# Designing a minibinder for a GreA/GreB C-terminal domain protein

The target is a Bacteroidota protein containing a transcription elongation factor GreA/GreB C-terminal domain.

Target sequence: MKPIITRTDYDTLRNTIMFLPPMQKTKEVQLLFEELQSGDLISDSEIKPDVIRLNSYFEVEDEKTKKVLGYTITLPNDANLQEKKISVLSPLGIALIGFSEGMLVDCALPAGNKKLKILKVEN

Starting minibinder: SVSRPPYPPPGSEEARRERRERRRAFRYQQRQAAPKLARQLMEGMRKIEAEAAGESRRAKARKLKEFVRKFLQAKKDLHEMMGGDDDD

Folding the sequences together gives this model.
């Protein structure tokens, strides 16, 4: 299943990635950008409220440990640990953006592969 | 289940190489983020001191301690989610 992204978010992410320092343009970042270029771009009015997008709050459950954590996806410069805001370009943000509430996602994280269930998305 | 990047077969040389690269990149990002994290901690403490300006020293200290505890817990939770080993 391909992730879903709005034209607005795609343009924002494209610009953000374009101006990243070279050391931060990891293979995962480049693969995300390529996927978004080939994926389903929809209008802001067409995107359903259960899709993780820029500025979405979401909750995920680690299927192995059953631990539940919640975060808000933001642009890199807006990331803030106190506010539970994580960068869309973090390993977790890259794994989840464009997927929907109820999906079970296989995430390739630095910790290893994890299965995370998206329990909740607020837009 | 779904996944974002196409995966190499588990246990393959490609899978091991990609995990090593992800870990290296993550450690680099942690080093680059450390000053920002310190600033965020200090900023949060300053905000609590300002918000608690009319409170007793004991009440203010309690709020600061709770903030630091929550900040460190959030840091630990995120690290365990993304950067810790899976062998736990």
């Amino acid at each position: 299943m391909k992730p879903i992204i709005t034209r607005t978010d795609y343009d924002t992410l494209r610009n953000t990635i374009m101006f990243l320092p070279p050391m931060q343009k990891t293979k995962e970042v480049q693969l995300l950008f390529e996927e978004l270029q080939s994926g389903d771009l929809i209008s802001d009015s067409e995107i359903k409220p259960d899709v993780i997008r820029l500025n979405s709050y979401f909750e995920v459950e680690d299927e192995k440990t059953k631990k539940v954590l919640g975060y808000t996806i933001t642009l890199p410069n807006d990331a803030n640990l106190q506010e539970k805001k994580i960068s869309v370009l973090s390993p977790l943000g890259i794994a989840l953006i464009g997927f929907s509430e109820g999906m079970l996602v296989d995430c390739a994280l630095p910790a290893g592969n994890k299965k995370l269930k998206i329990l909740k998305v607020e837009n | 289940s779904v996944s974002r990047p196409p995966y190499p077969p588990p246990g393959s040389e490609e899978a091991r190489r990609e995990r090593r690269e992800r870990r290296r990149a993550f450690r680099y990002q942690q080093r680059q983020a450390a000053p920002k994290l310190a600033r965020q901690l200090m900023e949060g403490m300053r905000k609590i001191e300002a918000e608690a300006a009319g409170e007793s020293r004991r009440a203010k200290a309690r709020k600061l301690k709770e903030f630091v505890r929550k900040f460190l817990q959030a840091k630990k939770d995120l690290h365990e989610m993304m950067g810790g080993d899976d062998d736990d």

All structures and binding effects described here come from computation, not from measurements at the bench.

## Side chains along the helices

The first trial is Asp77Trp, in the binder's second helix. Asp77 forms a salt bridge with the target's Lys67 and rests against its Leu69. The swap is predicted to impair binding, so the starting design remains the baseline, the best design so far. Tryptophan still reaches Leu69, but the salt bridge is gone, as is another between the binder's Glu80 and the same lysine. A large, neutral ring probably makes a poor neighbor for this positive charge.

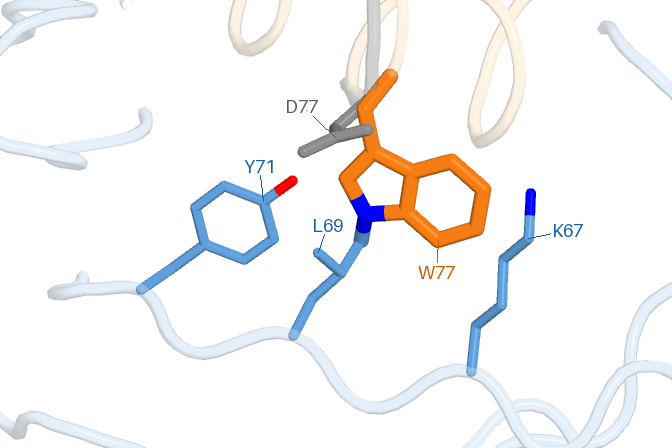
Asp77Trp near the target's Lys67, Leu69 and Tyr71, with the old side chain in gray, the new one in orange and target residues in blue. Throughout, dashed lines are the polar contacts of just the one model drawn; the text counts only contacts that most of the models share.

Next comes Glu21Ala/Glu80Ile. The binder's Glu21, in the first helix, has no lasting contact with the target, while its Glu80 pairs with the target's Lys67. The calculation disfavors this combination. Ala21 also stays clear of the target, and Ile80 has only a backbone hydrogen bond to the target's Lys114. The missing salt bridge is an easy suspect, but either swap could be responsible.

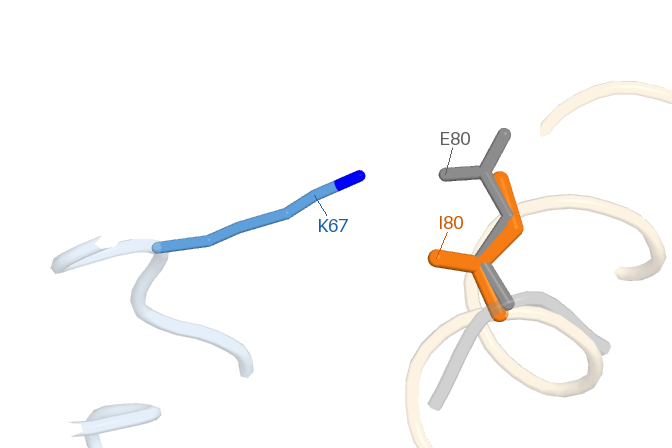
Glu80Ile beside the target's Lys67.

Gln40Met alters a first-helix residue that hydrogen-bonds to the backbone of the target's Ala79 and Leu81 and leans on its Asn80. The modelled interaction gets weaker. Methionine only grazes Leu81, and the binder's Lys36 loses its own hydrogen bond to Ala79. This stretch of exposed backbone seems to need a polar partner, a role that glutamine's amide can fill and methionine cannot.

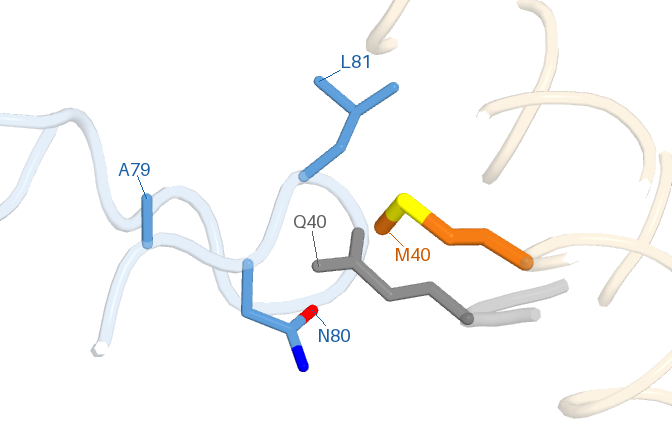
Gln40Met with the target's Ala79, Asn80 and Leu81.

## The N-terminal loop and helix packing

Val2Ile adds a carbon to a residue in the binder's N-terminal loop. Val2 sits against the target's Phe99 and Val105, and its backbone hydrogen-bonds to that of Leu104 and Asp106. Predicted binding is essentially unchanged, and the baseline keeps valine. Isoleucine preserves the backbone pairing and the Phe99 contact, while touching the target's Met1 in place of Val105. Both side chains are branched and favor an extended backbone, which may explain why either fits.

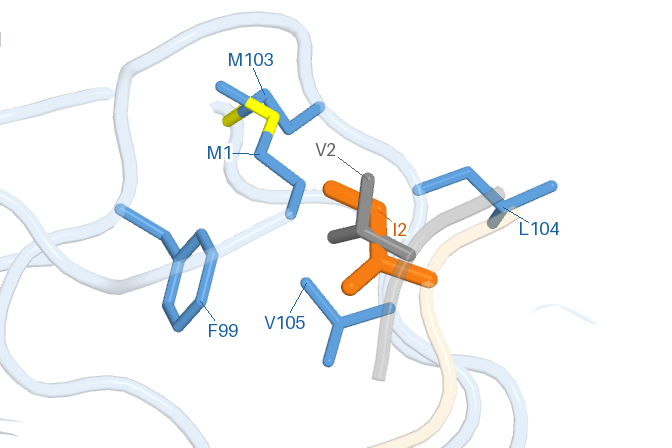
Val2Ile among the target's Met1, Phe99, Met103, Leu104 and Val105.

Phe26Lys/Gln40Gly changes two sites on the first helix. The binder's Phe26 lies against the target's Pro91 and Pro110, and Gln40 supplies the hydrogen bonds to its Ala79 and Leu81. The predicted effect is strongly negative, and the calculation can no longer place the binder reliably. Lysine puts a charge where an aromatic ring met prolines, while glycine removes the amide and tends to loosen helices. Both could plausibly hurt, though their shares cannot be separated.

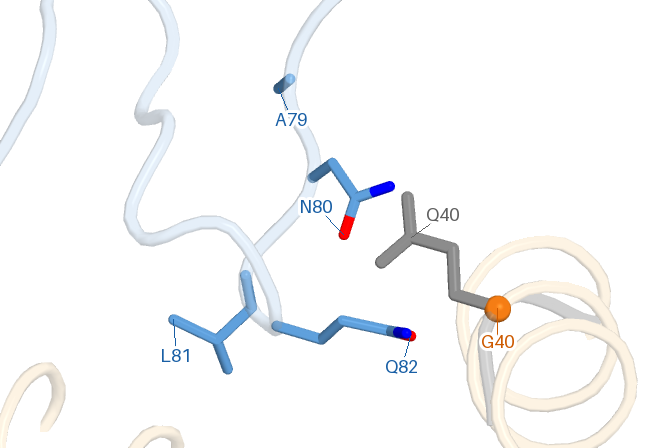
Gln40Gly near the target's Ala79, Asn80, Leu81 and Gln82.

Asp77Trp/Met82Ile again replaces the partner of the target's Lys67, this time along with the binder's Met82, which touches the target's Pro91 and Leu92 and shares a backbone hydrogen bond with Ala111. This design is expected to be a much weaker binder, and no dependable bound structure emerges. Since Asp77Trp alone is less damaging, isoleucine probably adds to the problem, perhaps because it branches close to the backbone where methionine is slim and flexible.

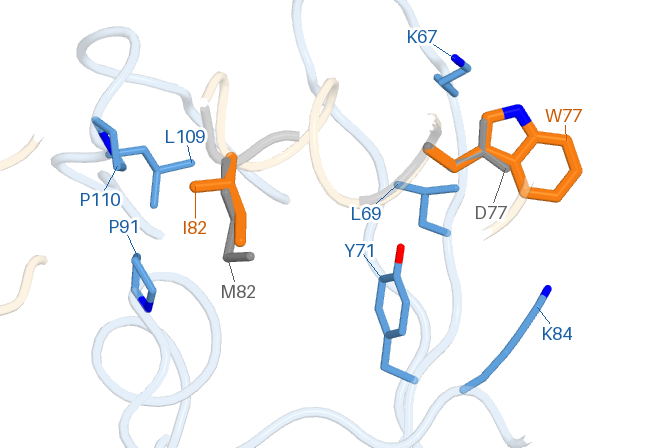
Met82Ile and Asp77Trp with the target's Lys67, Leu69, Tyr71, Lys84, Pro91, Leu109 and Pro110.

Arg22Gln/Leu78Met makes a swap in each helix. The binder's Arg22 contacts the target's Glu28 and Ala108, while Leu78 nestles against its Tyr71 and Ile86. The calculation shows no real preference, and neither swap is kept. Gln22 hydrogen-bonds to Glu28 and the Ala108 backbone and reaches Leu109 and Pro110. Met78 trades its predecessor's partners for the target's Leu81. Both swaps may be harmless, or a gain at one site may hide a loss at the other.

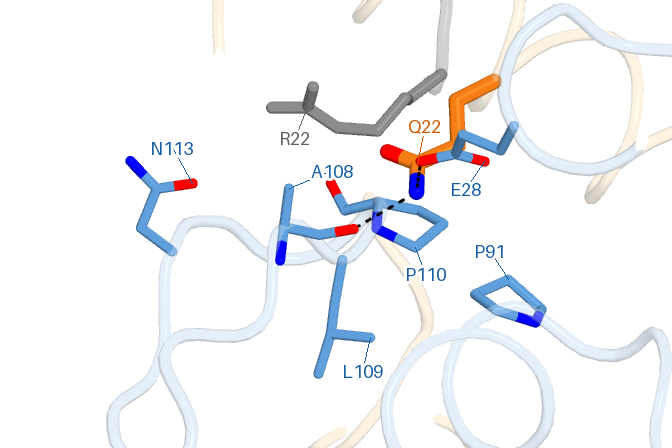
Arg22Gln near the target's Glu28, Pro91, Ala108, Leu109, Pro110 and Asn113.

Back in the loop, Ser3Ala removes the hydroxyl from a residue lying against the target's Asp106. The predicted effect is neutral, so serine stays. Alanine hardly reaches Asp106, which suggests that this side-chain contact contributes little.

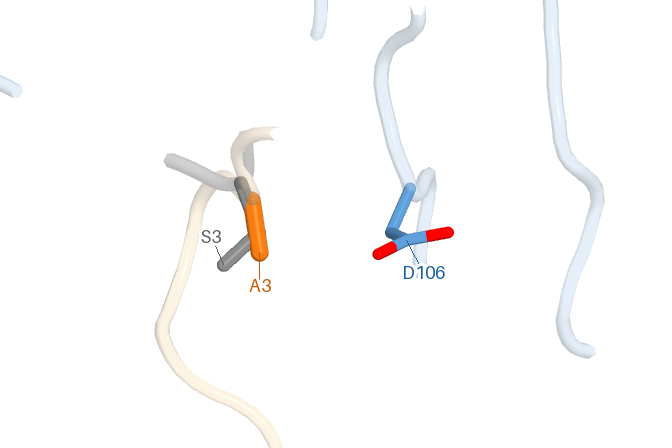
Ser3Ala beside the target's Asp106.

## Arginines at the interface

Arg22Leu puts a hydrophobic residue where the binder's arginine meets the target's Glu28 and Ala108. The swap is disfavored by the calculation. Leucine settles against the target's Pro91, Leu109 and Pro110 but loses touch with Glu28. Glutamine kept that contact in the earlier paired trial, so the site probably wants a polar group facing the acid, though not necessarily a charged one.

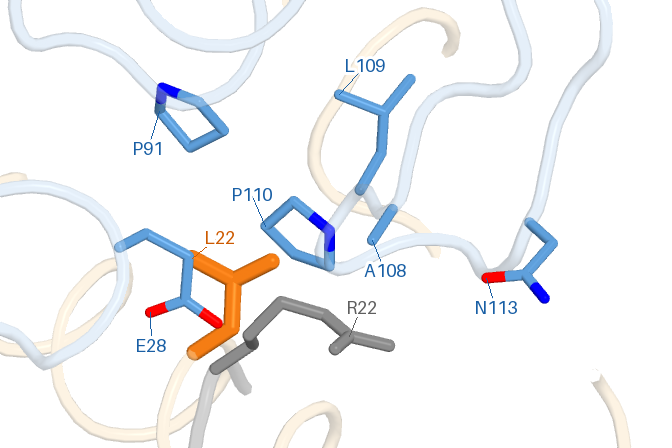
Arg22Leu with the target's Glu28, Pro91, Ala108, Leu109, Pro110 and Asn113.

Arg4Ile replaces a well-connected loop residue. The binder's Arg4 forms a salt bridge with the target's Glu35, hydrogen-bonds to the backbone of Ile94 and Ile97, and touches Leu32, Ala95 and Phe99. The result is expected to be a weaker binder. Isoleucine finds no stable partner, and the binder's Ser1 and Val2 lose contacts as well. Arginine's long reach and hydrogen-bonding tip likely hold this end of the loop in place.

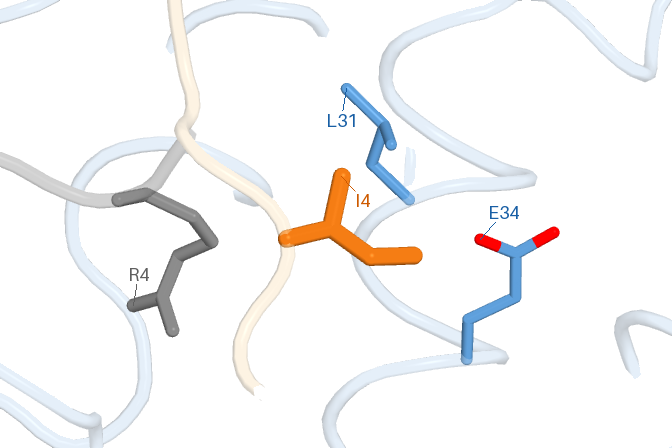
Arg4Ile near the target's Leu31 and Glu34, with the old binder overlaid on the new pose.

## Along the second helix

Ala74Leu enlarges a small binder residue that faces the target's Leu81 and Lys84. It is predicted to improve binding, and this design becomes the baseline. Leucine keeps both contacts and extends to the target's Gln82. The likely explanation is that alanine leaves spare room, which leucine fills with hydrophobic surface while remaining comfortable in a helix.

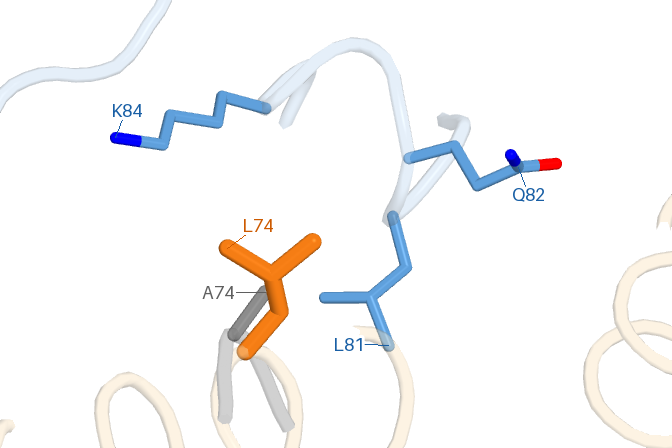
Ala74Leu against the target's Leu81, Gln82 and Lys84.

Glu80Ala trims a binder residue that, in the new baseline, has a salt bridge to the target's Lys67 and a backbone hydrogen bond to its Lys114. The modelled interaction holds steady, and the swap is not adopted. Alanine gives up the salt bridge and merely brushes Lys114. That charge pair appears dispensable, perhaps because the binder's Asp77 already serves Lys67. Its loss alone is therefore an unlikely explanation for the Glu21Ala/Glu80Ile result.

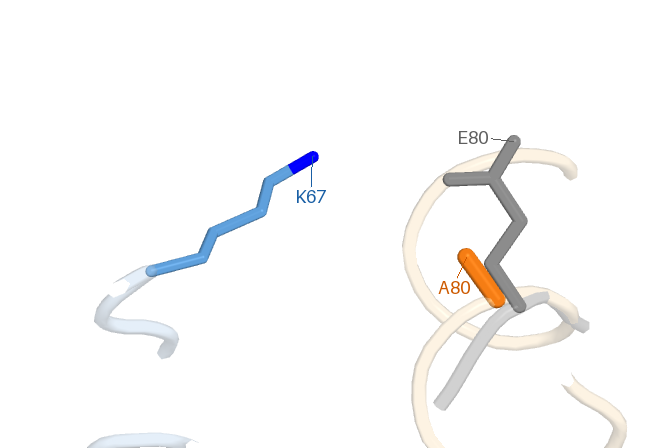
Glu80Ala beside the target's Lys67.

Lys75Arg exchanges one positive residue for another where the binder rests on the target's Leu81. The calculation rates the two about equally, leaving lysine in place. Arginine touches the same leucine, so the contact probably relies on the hydrocarbon stem that both side chains share.

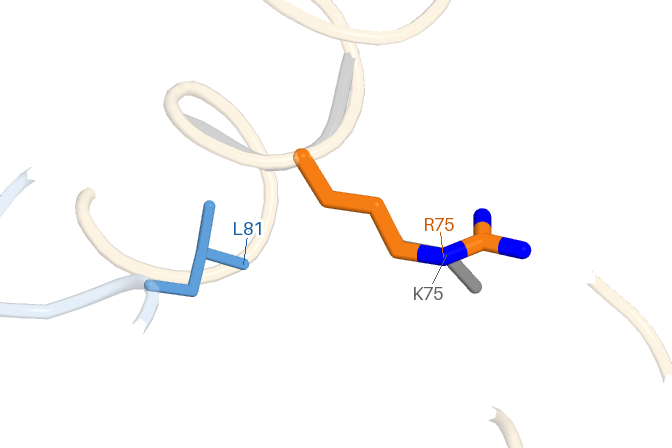
Lys75Arg next to the target's Leu81.

## Position 5 and the end of the second helix

Pro5Phe introduces an aromatic ring into the binder's loop, where proline touches only the target's Leu31. The predicted effect is positive, and Phe5 joins Leu74 in the baseline. The ring spreads across the target's Glu28, Leu31, Leu32 and Ile94. Covering this largely hydrophobic patch seems to outweigh the contacts that the binder's neighboring Arg4 gives up with Leu32 and Glu35.

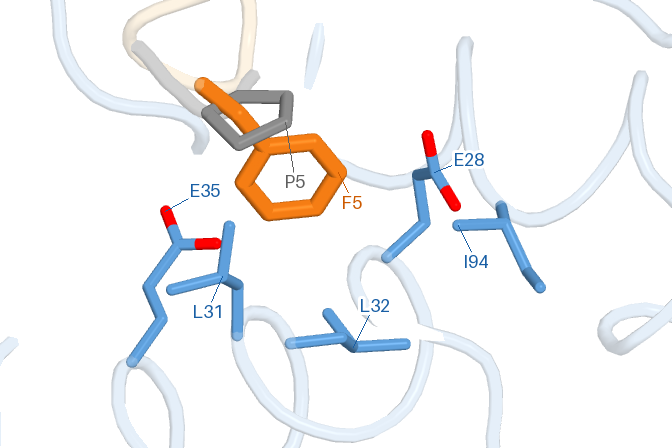
Pro5Phe with the target's Glu28, Leu31, Leu32, Glu35 and Ile94.

Phe5Tyr/Met82Glu adds a hydroxyl to that ring and puts an acid in the second helix. In the baseline, Phe5 covers the patch around the target's Leu31, while Met82 contacts its Ser90, Pro91 and Leu92 and bonds to Ala111 through the backbone. The pair is favored by the calculation, and both swaps are carried forward.

Tyr5 hydrogen-bonds to the target's Glu28 and lies against Lys27 and Leu31, leaving Leu32 and Ile94 behind. Glu82 retains the contacts with Pro91, Leu92 and Ala111, and adds hydrogen bonds to Ser90 and the Leu92 backbone. Each swap supplies a polar group where the target has a partner ready, which may explain the gain, but neither is tested alone.

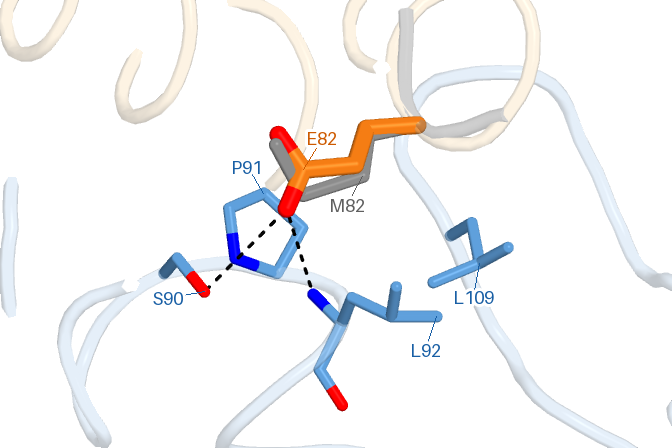
Met82Glu among the target's Ser90, Pro91, Leu92 and Leu109.

Glu80Asn substitutes a shorter, neutral amide for the binder acid that pairs with the target's Lys67 and bonds through its backbone to Lys114. Predicted binding stays about level, and the baseline is unchanged. Asparagine keeps the backbone bond without the salt bridge, another sign that this charge is optional.

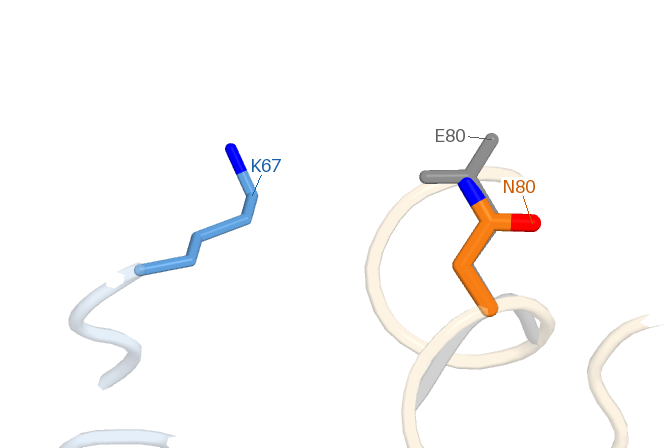
Glu80Asn beside the target's Lys67.

## What this target wants from a binder

The best design carries Pro5Tyr/Ala74Leu/Met82Glu relative to the start. It is expected to be a much stronger binder, and its interface is modelled with confidence.

Final minibinder: SVSRYPYPPPGSEEARRERRERRRAFRYQQRQAAPKLARQLMEGMRKIEAEAAGESRRAKARKLKEFVRKFLQLKKDLHEMEGGDDDD

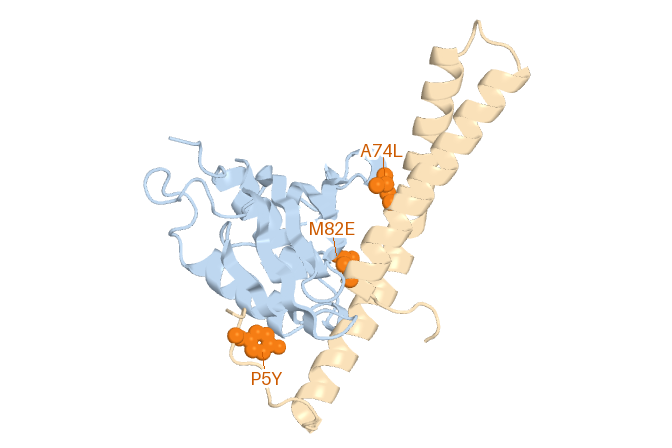
The whole final complex, with the target in pale blue, the binder in pale orange and the side chains that differ from the start as orange spheres.

In the binder's loop, the predictions favor a branched hydrophobic residue at position 2, arginine at 4 to hydrogen-bond with the target's backbone around Ile94 and Ile97, and an aromatic ring at 5 over the target's Leu31.

On the first helix, they favor a polar side chain at 22 facing the target's Glu28, and glutamine at 40 for the backbone of its Ala79 and Leu81. Phe26 looks worth keeping against the target's prolines, although it is only changed in a pair.

On the second helix, they favor leucine at 74 against the target's Leu81 and aspartate at 77 for its Lys67. Glutamate at 82, bonding to the target's Ser90 and Leu92, is favored in combination with Tyr5. Binder positions 3, 75 and 80 tolerate the modest single swaps tried there.

The main thing the predictions warn against is replacing a well-matched polar side chain with a hydrophobic one, as at binder positions 4, 22, 40 and 77. Added hydrophobic bulk is favored where a small residue leaves nonpolar target surface within reach, as at 5 and 74.